The target is a cytochrome b5 heme-binding domain-containing protein from Chytridiomycetes: MSFGNIKPGEGPDLPPGDKVFTAAELAQYNGESEGKPIYLAVKGVVYDVTKSAQMYGPTGGYKNFAGKDASMALGKSSTKIEDCVGDYSTLSAEQLDVLNKWEAFFKKKYNILGTVARS

The starting design is a 67-residue minibinder: QLELSELSEEERAAVNAALNRIEAYKAAKGKLTEDDKARLRMKAMMYFIEHNVDPERVWKEVERKLQ

Here is the predicted structure of the unmutated complex.
């Protein structure tokens, strides 16, 4: 019996939170403050990715997503800071499919803390 | 540390296929830029997600291949 994606007990362990974050609040959780959690948003939903600091922390290849809404970047398969924006309306259908697969993965692995306020 | 031994045969095949794609790209391109590494990393992680492999379990192997 193989379950290579997310093992039992290793996914979310809290019900979804309902905090509304401003972009400035979210930015405080960018992995640069020792002892603070690491958050990022996907399609406006804020996830706690602290347990995956090897990926999202200051030395990780995905550090640019920390503290930001990574929606357009994920759809574009980009880690560039300028692509870390929540407005993903310009994504092609294929890119949106990629973003949706990322979203499904985040929902399976990380606690949801709330949403990002729309500006 | 590497935890690939906990994967099924199908999952291990997916990991190996993604790593081989990185090696093939390096063989064709030569020295990878940081942009190359970022794109290859992102595509590898999506490939793992599509094949029900948690990307974090193979993260260190991918980073090693991108060196």

The site centres on target Met55, Tyr62, Trp102 and Phe105, bordered by polar residues including Gln54, Ser77, Lys101 and Lys109. The binder meets it mainly with helices 2 and 3 and the loop between them. Every structure and change in binding here is computed, not measured.

## Variant 1

In binder helix 2, Met42 lies against target Tyr62, Phe65, Leu74, Ser77, Thr79 and Trp102. Would you expect Met42→Thr to destabilise the complex?

Result: No, predicted stability stays about the same, and the starting design is kept. Threonine touches target Ser77 and hydrogen-bonds to Tyr62, which may offset the lost packing.

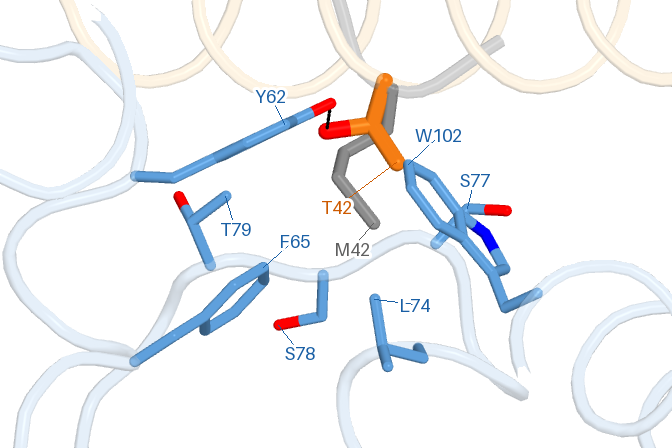
Met42→Thr beside target Tyr62, Ser77 and Trp102, with the old side chain gray, the new one orange and target residues blue. These views use one predicted model apiece and draw its polar contacts as dashes; the text follows the consensus of the predictions, so the two can differ.

## Variant 2

One turn along, Met46 rests on target Lys101 and Trp102. If the binder carried Met46→Leu, would binding get stronger?

Result: No, it is predicted to weaken. Leucine meets target Val98 instead, suggesting that its shorter, branched side chain cannot match methionine's reach.

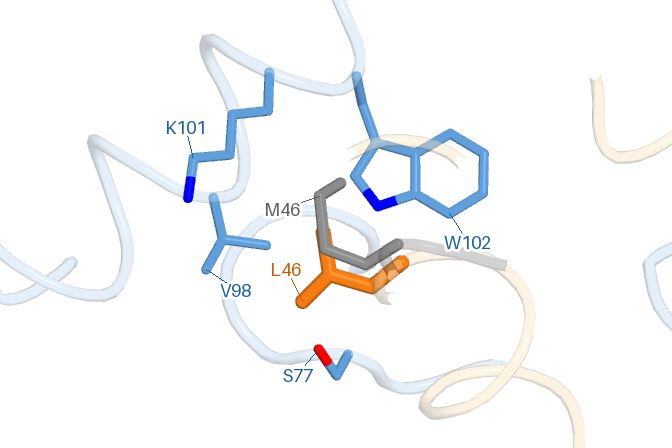
Met46→Leu near target Val98, Lys101 and Trp102.

## Variant 3

Binder Glu6 and Arg57 lie near target Lys7, and Met46 on Lys101 and Trp102. The binder's loop residue Asp54 contacts target Gly4 through Ile6, Phe105 and Lys109. Would Glu6→Lys, Met46→Ile, Asp54→Glu and Arg57→Tyr make the design bind less well?

Result: Yes, far less well in the prediction. Lys6 loses the salt bridge to target Lys7, Ile46 leaves Lys101, and Glu54 releases Gly4 through Ile6. Tyr57 packing against target Lys7 apparently cannot compensate.

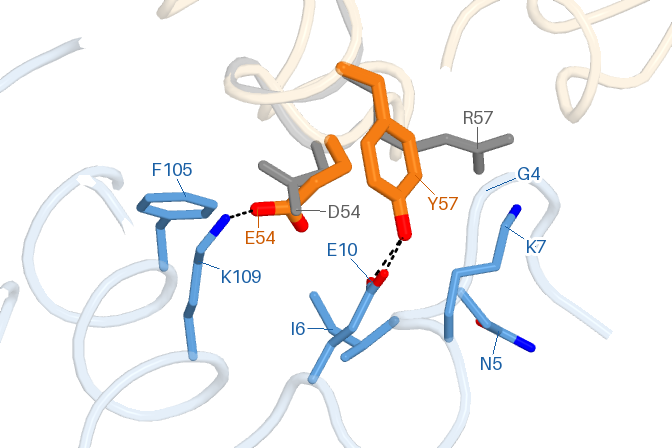
Asp54→Glu and Arg57→Tyr with target Gly4, Lys7, Phe105 and Lys109.

## Variant 4

Binder Ala38 grazes target Thr79, and Met42 sits among Tyr62 and its neighbours. In helix 3, Glu56 bonds to target Ser52, Gln54 and Lys109, while Trp59 covers Gln54, Met55, Gly61 and Tyr62. Would Ala38→Gly, Met42→Thr, Glu56→Asp and Trp59→Tyr make a stronger or weaker candidate?

Result: Stronger, the prediction suggests, and this becomes the best design so far. Thr42 hydrogen-bonds to target Tyr62, Asp56 keeps glutamate's partners, and Tyr59 bonds to the backbone of target Gly61. Gly38 makes little contact, while binder Asp35 gains a salt bridge to target Lys80. Smaller side chains may seat the helices better, but no single substitution can take the credit.

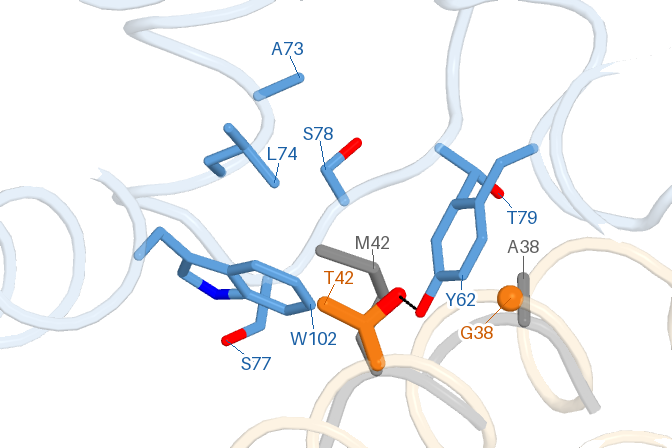
Met42→Thr and Ala38→Gly near target Tyr62, Ser77 and Thr79.

## Variant 5

Binder Arg39 skims target Ser77, while Thr42, Asp54 and Tyr59 bond to target Tyr62, Lys109 and Gly61, respectively. Would you expect Arg39→Met, Thr42→Lys, Asp54→Leu and Tyr59→His to destabilise the complex?

Result: Yes, severe destabilisation is predicted. The binder cannot be placed reliably, so its new contacts are unknown. Disturbing several polar anchors together is a plausible cause.

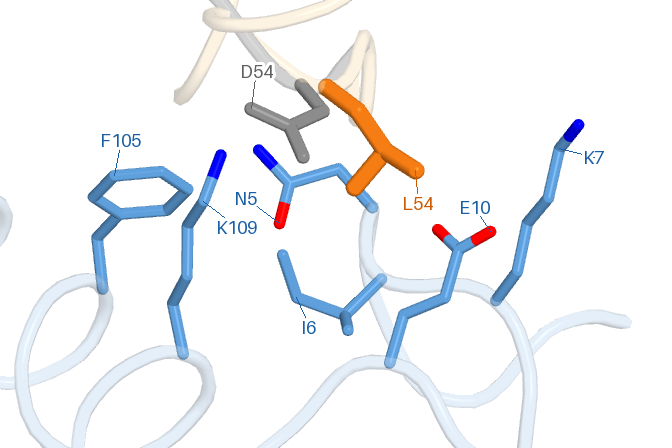
Asp54→Leu, overlaid on the earlier design's pose, near target Ile6 and Lys109.

## Variant 6

Binder Tyr59 lies against target Gln54 and Met55 and bonds to Gly61. Would binding get stronger with Tyr59→Phe?

Result: No, it is expected to weaken. Phenylalanine keeps the packing but loses the hydrogen bond, which points to tyrosine's hydroxyl as the useful difference.

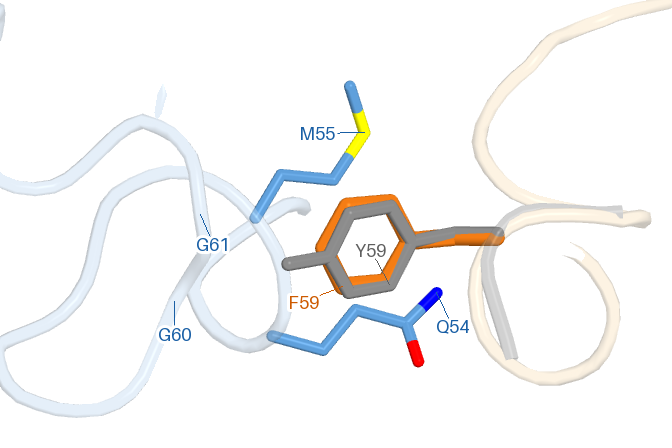
Tyr59→Phe beside target Gln54, Met55 and Gly61.

## Variant 7

Binder Met46, Ile49 and Pro55 together cover target Lys101, Trp102 and Phe105, while Glu6 brushes Lys7. Would a variant with Glu6→Asp, Met46→Tyr, Ile49→His and Pro55→Met bind less well than the best design so far?

Result: Yes, modelled binding is much poorer. Binder Tyr46 and Met55 add contacts, but His49 loses target Trp102 and Asp6 has no lasting partner. Polar histidine may suit this aromatic patch poorly, though its effect is not isolated.

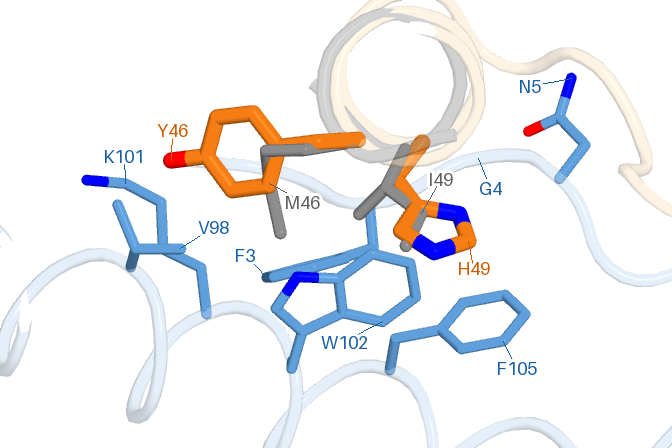
Ile49→His and Met46→Tyr with target Lys101, Trp102 and Phe105.

## Variant 8

Binder Met46 touches target Trp102, Pro55 touches Phe105, Arg57 neighbours Lys7, and Tyr59 bonds to Gly61. Would Met46→Trp, Pro55→Trp, Arg57→Asp and Tyr59→His give a stronger or weaker candidate?

Result: Far weaker, by prediction. Asp57 pairs with target Lys7, but the binder shifts: Thr42 and Met45 lose their packing against target Tyr62, and His59 lacks the Gly61 bond. The bulky tryptophans may push the helices out of place.

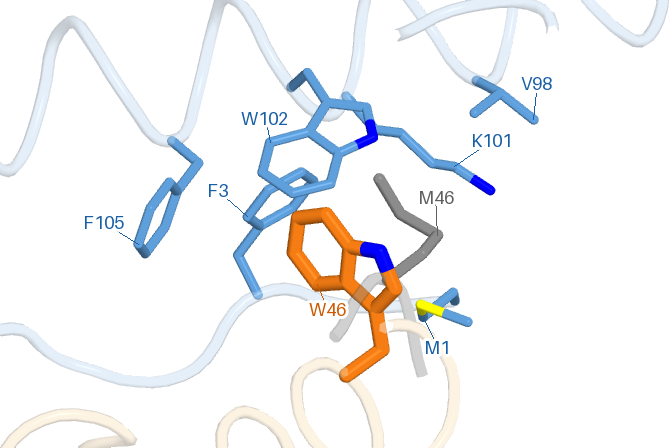
Met46→Trp among target Met1, Phe3, Trp102 and Phe105.

## Variant 9

Binder Asp56 hydrogen-bonds to target Ser52 and Gln54 and pairs with Lys109. Would you expect Asp56→Trp to destabilise the complex?

Result: Yes, the modelled complex is less stable. Tryptophan leans on target Met55 and Lys109, but that packing probably cannot replace the carboxylate's polar network.

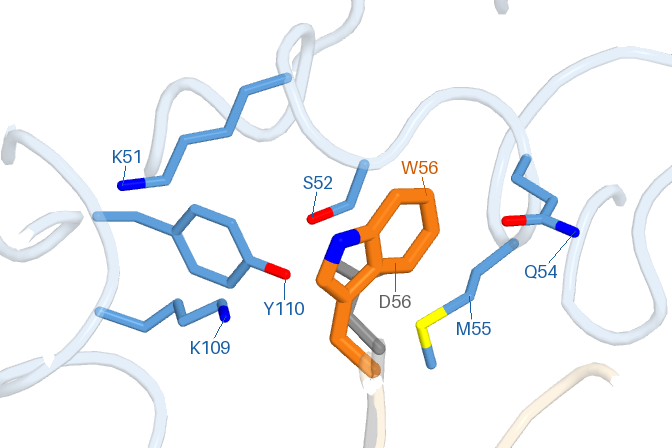
Asp56→Trp beside target Ser52, Gln54, Met55 and Lys109.

## Variant 10

Around the binder's connecting loop, Ile49 and Pro55 meet target Phe105, Glu50 pairs with Lys101, and Val53 grazes Asn5. Would binding strengthen with Ile49→Leu, Glu50→Ile, Val53→Leu and Pro55→Tyr?

Result: No, it is predicted to weaken sharply. Leu49 keeps its partners, Leu53 has none, and Tyr55 gains packing and hydrogen bonds to target Tyr56 and Tyr110. Ile50 gives up the salt bridge, but the contacts do not readily explain so large a loss.

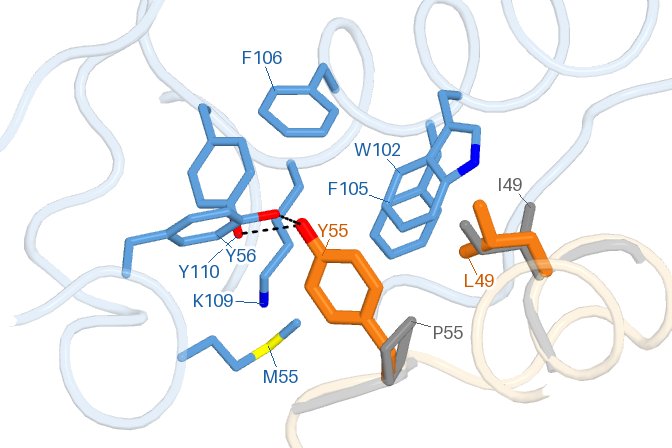
Pro55→Tyr and Ile49→Leu with target Tyr56, Trp102, Phe105 and Tyr110.

## Variant 11

Binder Pro55 opens helix 3 against target Phe105. Would the Pro55→Gly variant bind less well?

Result: No, it is expected to bind about as well, and proline stays. Glycine makes no lasting contact, so proline's packing seems to contribute little.

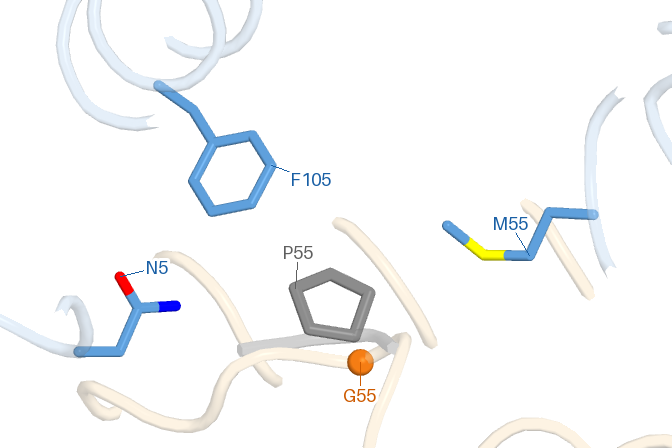
Pro55→Gly near target Met55 and Phe105.

## Variant 12

Binder Arg41 lies on target Gly61 and Tyr62, Ile49 on Trp102 and Phe105, and Asn52 on Gly4 and Asn5. Binder Glu3 has no regular partner. Would Glu3→Ile, Arg41→Gln, Ile49→Thr and Asn52→Phe make a stronger or weaker candidate?

Result: Much weaker, the computation suggests. No dependable bound arrangement emerges, so lost packing at positions 41 and 49 is only a possible explanation.

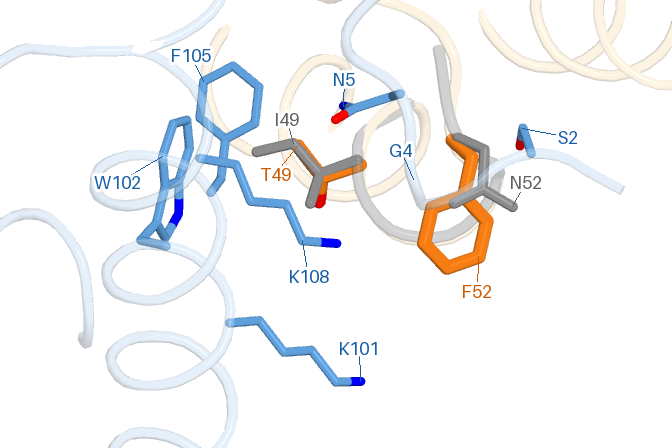
Asn52→Phe and Ile49→Thr, overlaid on the earlier design's pose, near target Asn5, Trp102 and Phe105.

## Variant 13

In binder helix 2, Met45 touches target Tyr62 and Trp102. Would you expect Met45→Leu to destabilise the complex?

Result: No, computed stability is about level, and leucine is not adopted. It touches both of the same rings, which probably makes it an adequate stand-in.

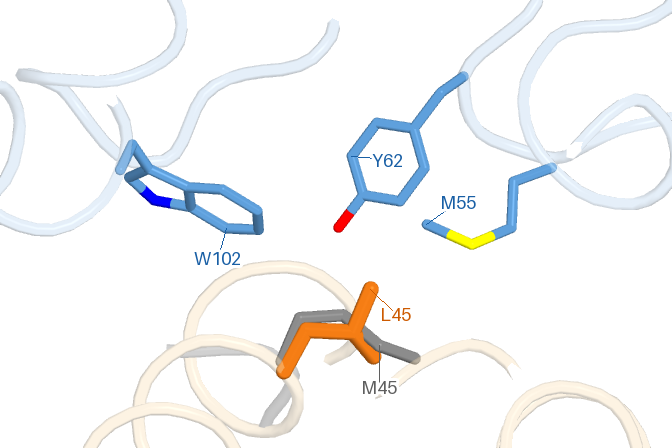
Met45→Leu beside target Tyr62 and Trp102.

## Variant 14

Binder Arg41 rests on target Tyr62, Met46 and Glu50 engage Lys101, and Arg57 sits near Lys7. If the binder carried Arg41→Lys, Met46→Ala, Glu50→Arg and Arg57→Lys, would binding get stronger?

Result: No, predicted binding falls steeply. Lys57 pairs with target Glu10, but Lys41 and Ala46 scarcely reach the target, and Arg50 brings positive charge against target Lys101. The binder shifts, probably from the combined loss of packing and charge pairing.

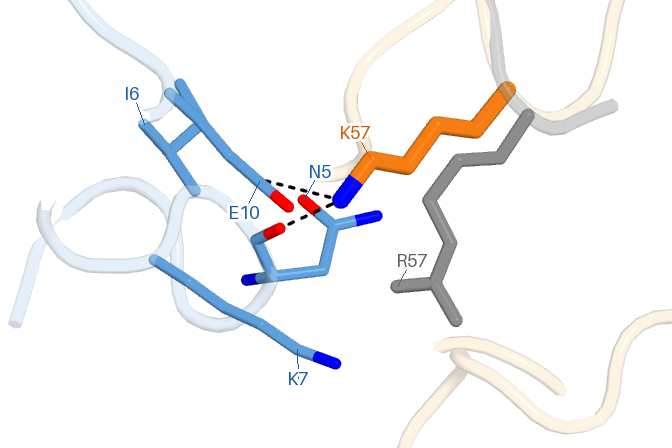
Arg57→Lys near target Asn5, Lys7 and Glu10.

## Variant 15

Binder Arg41 extends from helix 2 to target Gly61 and Tyr62. Would Arg41→Val alone make the design bind less well?

Result: Yes, predicted binding is weaker. Valine only grazes target Tyr62, and binder Thr42 loses its backbone hydrogen bond there. Arginine's length seems to supply useful packing.

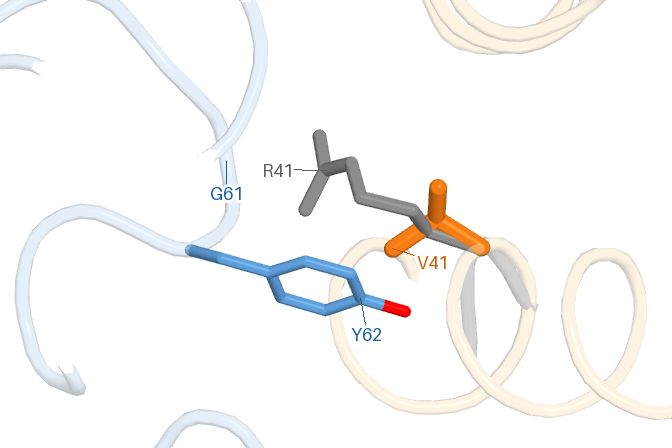
Arg41→Val beside target Gly61 and Tyr62.

## Variant 16

Consider binder Met45 again, against target Tyr62 and Trp102. Would Met45→Asp give a stronger or weaker candidate?

Result: Stronger, as modelled, and it becomes the best design so far. Aspartate touches both rings and hydrogen-bonds to target Tyr62, while binder Thr42 loses its hydrogen bonds to that residue. A carboxylate may be the better partner for the tyrosine hydroxyl, offering something neither methionine nor leucine can.

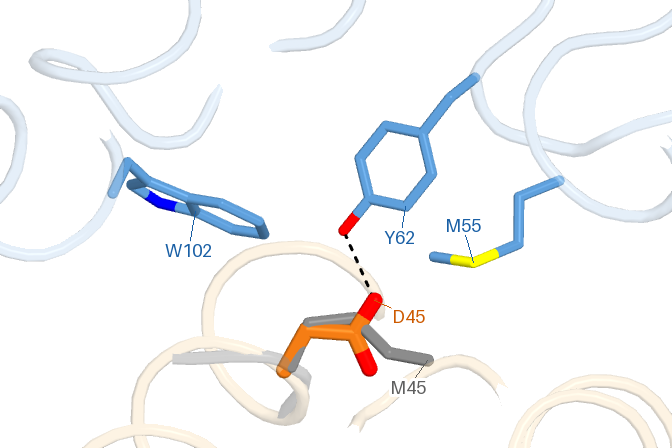
Met45→Asp beside target Tyr62 and Trp102.

## Variant 17

Arg12, in binder helix 1, makes no lasting target contact. Would you expect Arg12→Gln to destabilise the complex?

Result: No, predicted stability holds, and arginine stays. Glutamine is also away from the target, presumably why little changes.

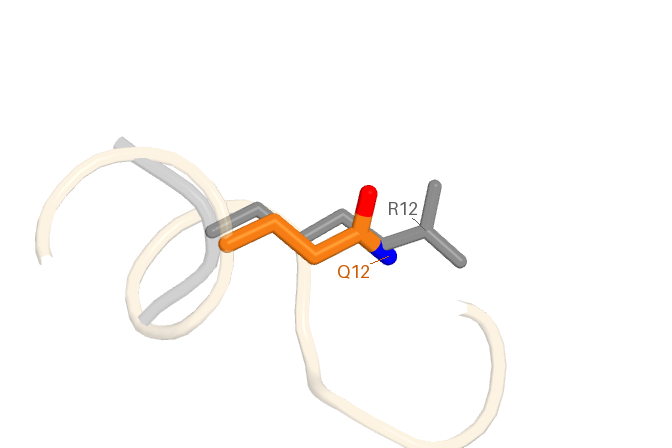
Arg12→Gln, with no target residue close enough to draw.

## Variant 18

Glu61, in binder helix 3, has no consistent target partner. Would binding get stronger with Glu61→Leu?

Result: No, it is expected to stay about the same, and glutamate remains. Leucine likewise finds no partner, so its hydrophobic surface seems to go unused.

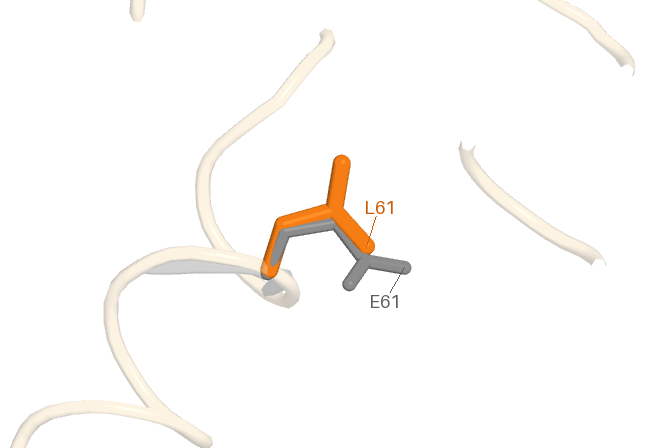
Glu61→Leu, with no target residue near enough to show.

## Variant 19

Binder Met46 still lies on target Lys101 and Trp102. Would the Met46→Gln variant bind less well than the best design so far?

Result: Yes, far less well by prediction. Like leucine, glutamine touches only target Val98, and binder Asp56 also loses its bonds to target Gln54. A polar amide probably replaces methionine's nonpolar tip poorly.

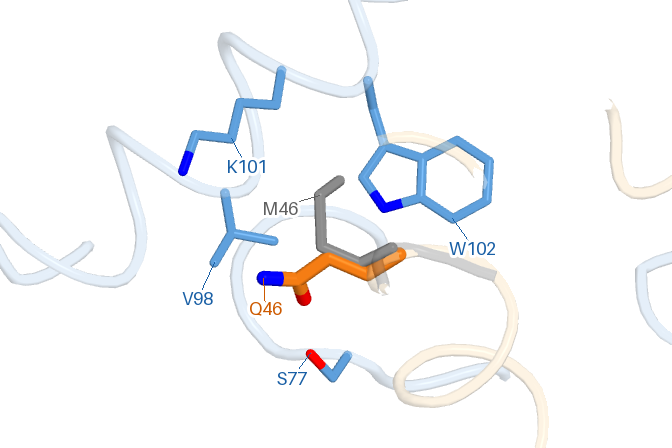
Met46→Gln near target Val98, Lys101 and Trp102.

## The final design

The overall best is variant 16: QLELSELSEEERAAVNAALNRIEAYKAAKGKLTEDDKGRLRTKADMYFIEHNVDPDRVYKEVERKLQ

It carries Ala38→Gly, Met42→Thr, Met45→Asp, Glu56→Asp and Trp59→Tyr. It is predicted to bind far better than the starting design, with a confidently modelled interface.

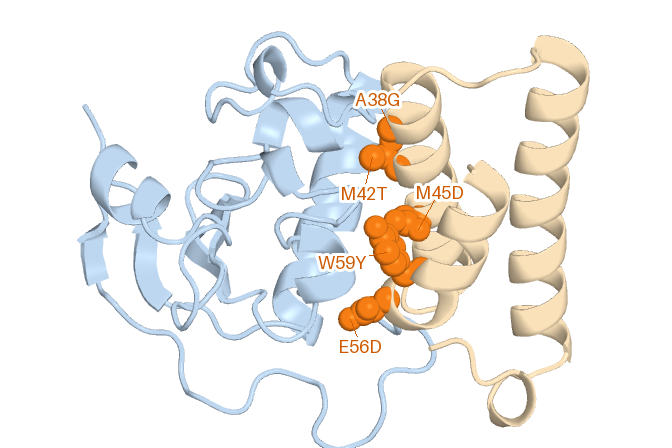
The final complex, with the target pale blue, the binder pale orange and side chains that differ from the start as orange spheres.

## What does this target want?

The predictions favor nonpolar packing around target Trp102 and Phe105. Flexible methionine at binder position 46 outperforms leucine and glutamine. Ile49 lies alongside it, though it is never tested alone.

Around target Gly61 and Tyr62, they favor reach and hydrogen bonding from the binder: a long Arg41, a carboxylate at 45 and the hydroxyl of Tyr59, with a small Thr42 accepted. Acidic binder residues 35, 50, 54 and 56 pair with target lysines, and Asp56 has the most direct support.

They disfavor shortening position 41, making 46 polar, trading polar anchors for bulk, and substituting several large rings into the interface together. Extra contacts alone do not ensure better predicted binding, and the substitutions at binder positions 12 and 61, away from the interface, bring no gain.